# Substitutions in a nanobody against a Bacteroidota single-stranded DNA-binding protein

The starting design is a 122-residue nanobody (VHH) directed at a single-stranded DNA-binding protein from an unclassified Bacteroidota organism. All structures and binding effects here are computed, not measured.

Target sequence: MEQTVNKTVNKVELTGYMGADPSVFQISKNSKKAIVRMATNENFRNKVGDWEQRTSWHNVVLWGKLAEMADAELRKGMRISVAGRLSYRKYTGKDGQERFVTEVIASEVELLKAETKVSA

Starting binder: QVQLVESGGGSAQPGGSLRLSCAVSGSRFLIYNMGWFRQAPGKQRELVARIRSISGDTNYADSVKGRFTISRDNGWNTVYLQSNSLKPEDSAVYYCNVARMSLSRGGYEDYWGQGTQVTVSS

Structure prediction before any mutation:
């Protein structure tokens, strides 16, 4: 039984393709981080009625064991599924300006079969 | 959920050939490794041949090198074992094996077929 509080939800699910090999960083002696850049595609009808495809790029952050496994097993072009949460981070660039980045902090990542097109 | 269906077993004479097939279905995950093992009565199950799905790198038991060839289809849904120059000592139940990597679980998950009998007359 939990206390009565207003619960919020921060959940993201992504399925798509990796655009590059993971960027891997040893943050401290016990903390490994991996950044996976993945694409998701969507089709929509534009103003004149033609179909267009939009590609969105996501920064997916993996920590610890997930980062170790990503370093060892994930490579550019692989299809993955990701479950996680949105995280908004700011940092000061080398020029002194504030910069903002949106990340998905992964809690689950799995390797998928590449898509198979099905003809009608 | 993952199903492996083996076929192509049967009887052969010494020097003959058989082609084993294993169809893999029901997995949305990438199959990382595919292979064949065999077990003769009274013996431990042993690796015969393995192929890594992405790289295509193969590994063979010494007893079958030069005689057996492992391959897979382009979609990595079927693994084959072309078994040439068969000998009586190749008689065994042959099992298809596939594995996937689970990043979230930090390991490999193996799946096995039911086995298909290969019998080479003496």
């Amino acid at each position: 039984m939990e206390q009565t509080v207003n619960k919020t939800v921060n959940k993201v699910e992504l399925t798509g393709y990796m655009g590059a090999d993971p960027s891997v960083f040893q943050i401290s002696k016990n903390s490994k981080k991996a950044i996976v850049r993945m694409a998701t595609n969507e089709n929509f009808r534009n103003k004149v009625g033609d179909w267009e495809q939009r590609t969105s790029w996501h920064n997916v952050v993996l920590w610890g064991k997930l980062a170790e496994m990503a370093d060892a097993e994930l490579r550019k072009g692989m299809r993955i599924s990701v479950a996680g949460r949105l995280s908004y981070r700011k940092y000061t660039g080398k020029d002194g300006q504030e910069r903002f980045v949106t990340e998905v902090i992964a809690s689950e990542v799995e390797l998928l079969k590449a898509e198979t097109k099905v003809s009608a | 959920q993952v199903q492996l269906v083996e076929s192509g077993g049967g009887s052969a004479q010494p020097g003959g050939s058989l082609r084993l097939s294993c169809a893999v279905s029901g997995s949305r995950f990438l199959i990382y490794n595919m292979g064949w093992f065999r077990q003769a009565p009274g013996k431990q199950r042993e690796l015969v041949a393995r192929i890594r799905s992405i790289s295509g790198d193969t590994n063979y038991a010494d007893s079958v090198k030069g005689r057996f060839t492992i391959s897979r289809d382009n979609g990595w849904n079927t693994v084959y074992l072309q078994s040439n120059s068969l000998k009586p000592e190749d008689s065994a139940v042959y099992y298809c094996n596939v594995a996937r990597m689970s990043l979230s679980r930090g390991g490999y998950e193996d799946y096995w077929g039911q086995g298909t009998q290969v019998t080479v007359s003496s």

Numbering is sequential along each chain, not by antibody convention. In the binder's CDR1, R28 and L30 pair their backbones with target K113 and L111, while Y32 hydrogen-bonds to target E73. In CDR3, R100 forms a salt bridge with target E110, and L103 rests on a hydrophobic patch of target M69, L74, V109 and L111. Each trial alters the incumbent, the best binder so far.

## Trial 1: S27->T

After S27->T, the binder is predicted to bind more loosely. Serine only grazes target K113, and the threonine variant has no reliable pose, so the contacts leave the decline unexplained.

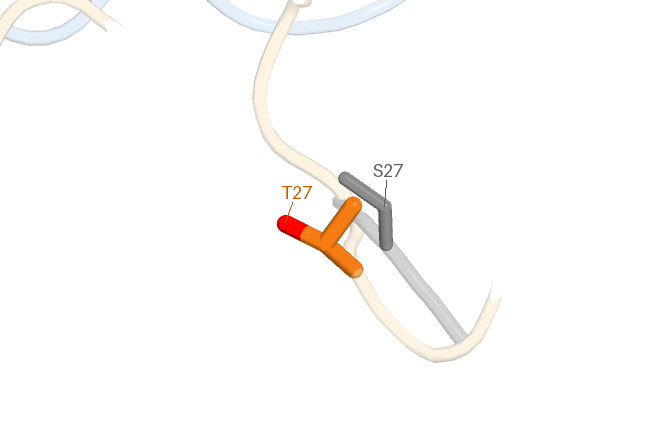
S27->T, with no target residue near enough to draw; close-ups show old side chains in gray, new ones in orange and target residues in blue. In every panel, a dashed line is a polar contact in that particular model; the text follows the consensus of the predictions, so the two can differ.

## Trial 2: R28->K, F29->Y and M101->L

With these three substitutions in place, predicted binding is better, and all are carried forward. K28 keeps the backbone bond to target K113, and Y29 lies against target E110 and L112 as phenylalanine does. L101 retains target M69 and adds E73, which may help, although no single substitution can be credited.

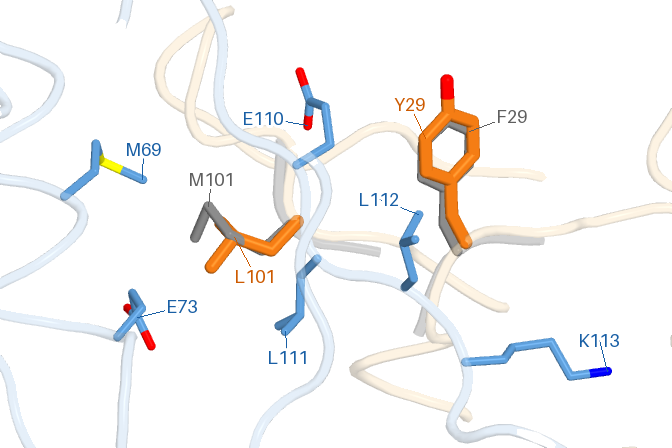
F29->Y and M101->L with target M69, E73 and E110 to K113.

## Trial 3: L101->A

When L101->A enters the incumbent, computed binding declines. Alanine still touches target E73 but loses M69. Binder Y108 gains packing and a hydrogen bond with target E73, apparently too little to replace leucine's hydrophobic reach.

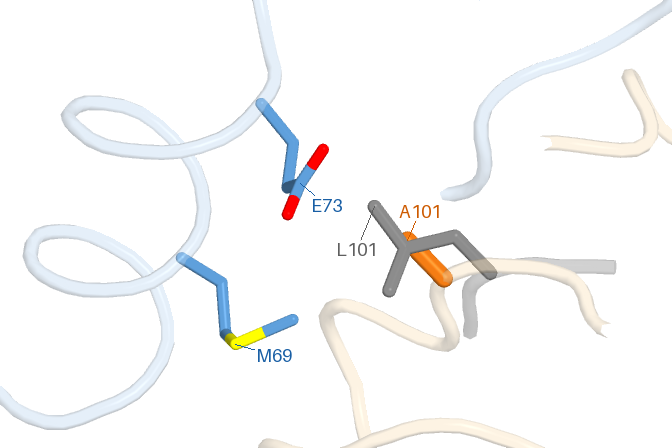
L101->A with target M69 and E73.

## Trial 4: K28->L and L30->F

This pair appears highly unfavorable to modelled binding. In the incumbent, both positions make backbone bonds to the target, and L30 lies against target L111 and L112. The variant cannot be placed confidently. A bulky ring may disturb the backbone pairing, but losing the lysine could also matter.

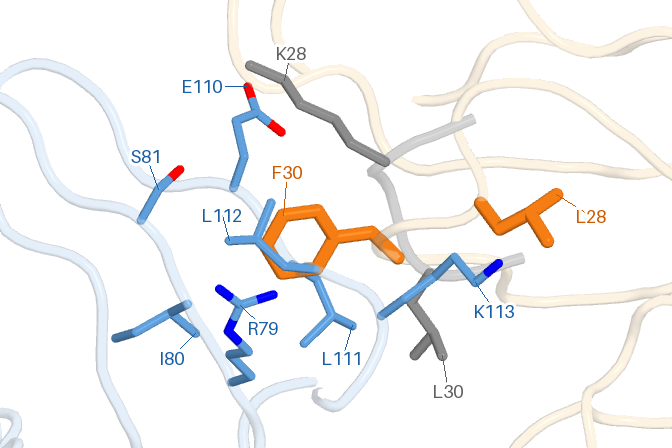
K28->L and L30->F laid onto the earlier pose, with target R79 to S81 and E110 to K113.

## Trial 5: Y29->W, R100->F and S104->V

These substitutions give a predicted binder far poorer than the incumbent, with no dependable pose. All three original residues meet target E110: Y29 by packing, R100 by a salt bridge and S104 by a hydrogen bond. Removing the charge and the hydroxyl plausibly deprives that carboxylate of polar partners, though the effects are not separated.

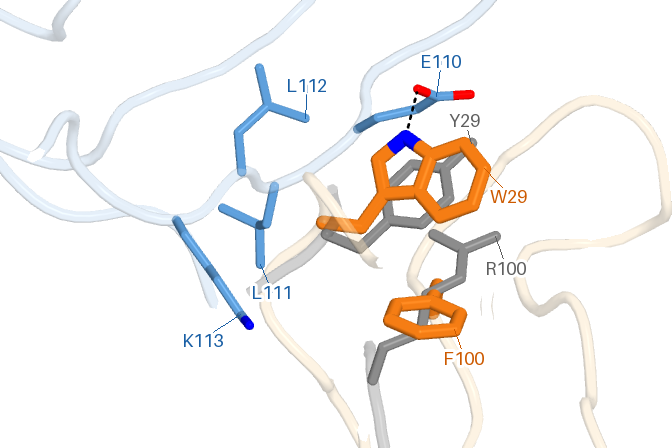
Y29->W and R100->F with target E110 to K113.

## Trial 6: S27->D

After S27->D, the binder is expected to bind far more loosely. Serine's faint contact with target K113 might suggest room for a salt bridge, yet the aspartate variant finds no convincing pose. A nearby opposite charge does not guarantee a useful pair.

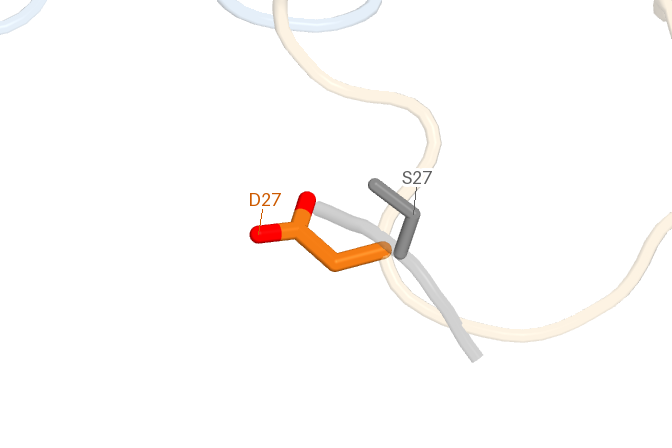
S27->D laid onto the earlier pose, with no target residue near enough to draw.

## Trial 7: Y32->P

With Y32->P in place, modelled binding is much worse and the pose uncertain. Tyrosine hydrogen-bonds to target E73 and leans on L111. Proline lacks both the hydroxyl and the aromatic ring, and may also distort CDR1.

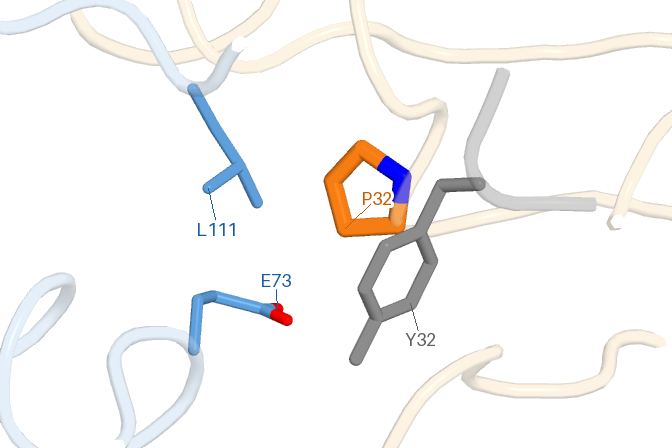
Y32->P with target E73 and L111.

## Trial 8: L103->F

When L103->F is introduced, predicted binding holds about steady, and leucine stays. The ring adds packing with target L66, A70 and E110 but gives up L111. Elsewhere, binder L30 loses target L112, and binder S102 and S104 lose hydrogen bonds to target E110 and V109, respectively. The gains and losses seem to cancel.

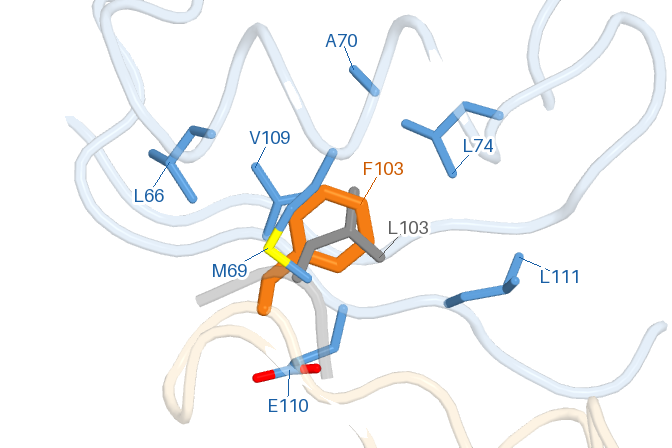
L103->F with target L66, M69, A70, L74 and V109 to L111.

## Trial 9: S27->T and I54->F

This pair appears favorable to computed binding and joins the incumbent. Whereas I54 in CDR2 merely brushes target M78, F54 rests against G77 and M78. T27 gains a backbone hydrogen bond to target K113, while binder K28 and L101 pick up target L112 and L111. Because S27->T alone fares worse in the starting design, phenylalanine is the likelier contributor, though the backgrounds differ.

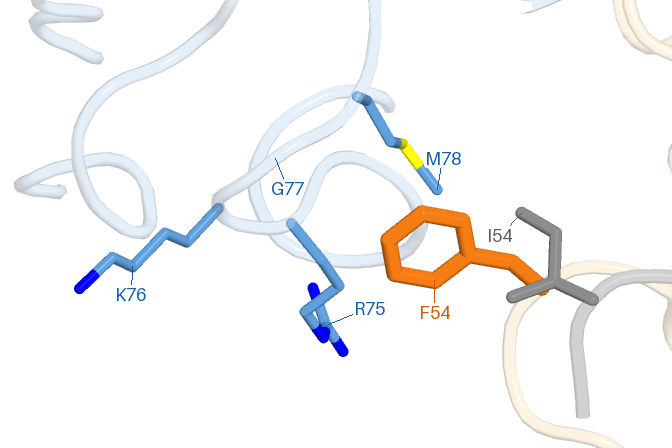
I54->F with target R75, K76, G77 and M78.

## Trial 10: L30->N and Y108->M

The result is a much poorer predicted binder than the incumbent. N30 keeps its backbone bond to target L111 but loses L112, and M108 lacks even tyrosine's faint contact with target E73. Binder T27, Y32 and F54 also shed contacts. A polar amide probably suits the target's leucines badly, but either substitution could be responsible.

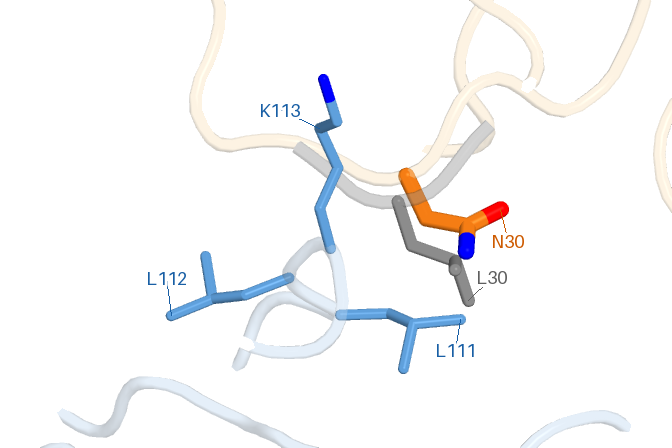
L30->N with target L111, L112 and K113.

## Trial 11: F54->N

After F54->N, the binder is predicted to bind far more weakly. Packing against target G77 and M78 gives way to glancing contact with E73 and M78. This supports a role for the ring, as glycine and methionine offer surfaces that suit a broad nonpolar face.

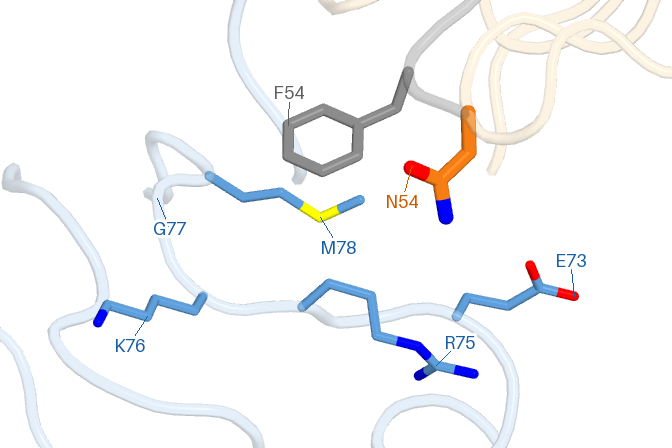
F54->N with target E73 and R75 to M78.

## Trial 12: L101->Y

With L101->Y in place, computed binding is much worse. Tyrosine keeps target M69 and E73 but loses L111, and binder S104 loses target E108. Together with the alanine result, this suggests a site suited to a medium-sized aliphatic side chain.

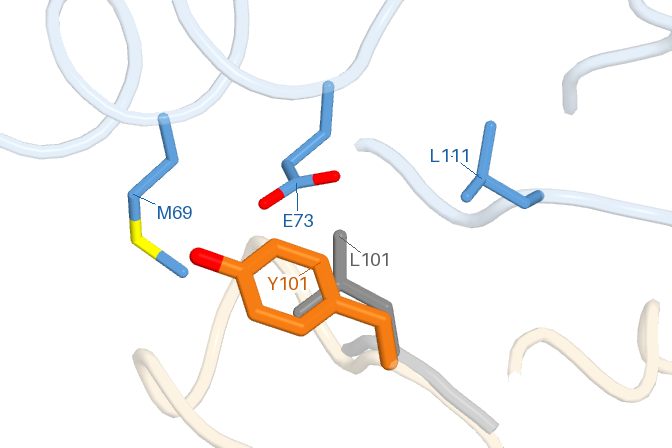
L101->Y with target M69, E73 and L111.

## Trial 13: S102->H

When S102->H enters the incumbent, predicted binding improves, and histidine is kept. Serine's hydrogen bond to target E110 disappears, and histidine only skims M69 and E110. Binder L103 gains packing with target E73 and E110, and binder S104 adds a backbone bond to E110, but binder Y32, L101 and L103 also lose some packing. The loop may settle differently; the contacts do not clearly explain the gain.

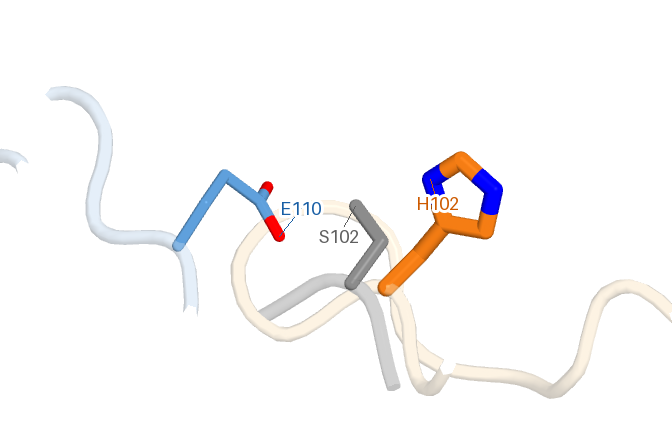
S102->H with target E110.

## Trial 14: Y29->W, R100->S and L103->Y

This combination appears strongly unfavorable to modelled binding and yields no trustworthy pose. It enlarges the ring beside target L112, removes the salt bridge to target E110 and brings a hydroxyl to the hydrophobic patch. Any of these could contribute.

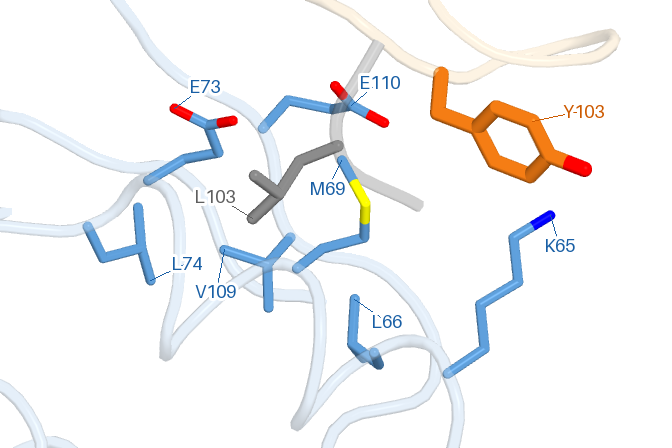
L103->Y laid onto the earlier pose, with target residues including M69, L74, V109 and E110.

## Trial 15: L103->I

L103->I gives a better predicted binder than the incumbent and is carried forward. Isoleucine keeps target M69, L74, V109 and E110 while trading E73 for L111, and binder S104 gains a backbone-to-backbone bond with target V109. Beta branching may favor an extended conformation alongside the target strand.

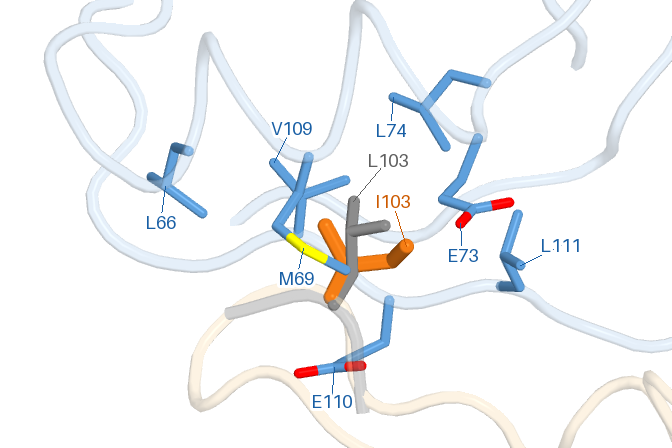
L103->I with target L66, M69, E73, L74 and V109 to L111.

## Trial 16: K28->I, L30->F and I103->F

After these substitutions, the binder is expected to bind far more loosely, and its placement is unreliable. In the incumbent, K28 and L30 run along target L111 to K113, and I103 covers the hydrophobic patch. Phenylalanine at 103 is tolerated in trial 8, whereas L30->F also appears in trial 4, which points toward CDR1 without isolating a cause.

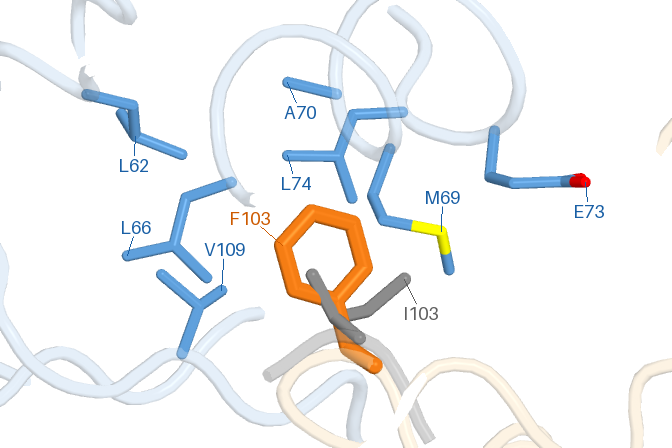
I103->F with target residues including L66, M69, L74 and V109.

## The final design

The best design comes from trial 15 and is predicted to bind far better than the start, with a confidently modelled interface. It carries S27->T, R28->K, F29->Y, I54->F, M101->L, S102->H and L103->I.

Final binder: QVQLVESGGGSAQPGGSLRLSCAVSGTKYLIYNMGWFRQAPGKQRELVARIRSFSGDTNYADSVKGRFTISRDNGWNTVYLQSNSLKPEDSAVYYCNVARLHISRGGYEDYWGQGTQVTVSS

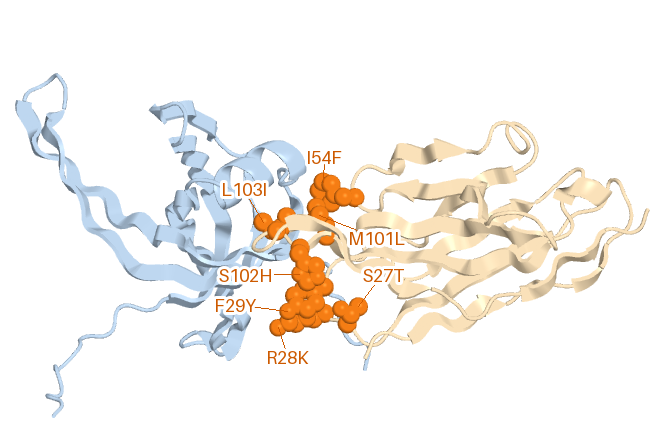
The final complex, with the target in pale blue, the binder in pale orange and side chains that differ from the start as orange spheres.

## What this target wants from a binder

The predictions favor backbone pairing along target V109 to K113 through binder positions 28, 30 and 104, supported by well-fitted nonpolar side chains. These are leucine at 30 against target L111 and L112, leucine at 101 against target M69, isoleucine at 103 between the target's helix and strand, and phenylalanine at 54 over target G77 and M78. The favored designs also retain polar partners for the target's glutamates: binder R100 and S104 for E110, and binder Y32 for E73.

The predictions disfavor aspartate at binder position 27, proline at 32, asparagine at 54, and alanine or tyrosine at 101. Less certainly, since they occur only in combinations, they also argue against aliphatic residues at 28, tryptophan at 29, and replacing L30 or R100.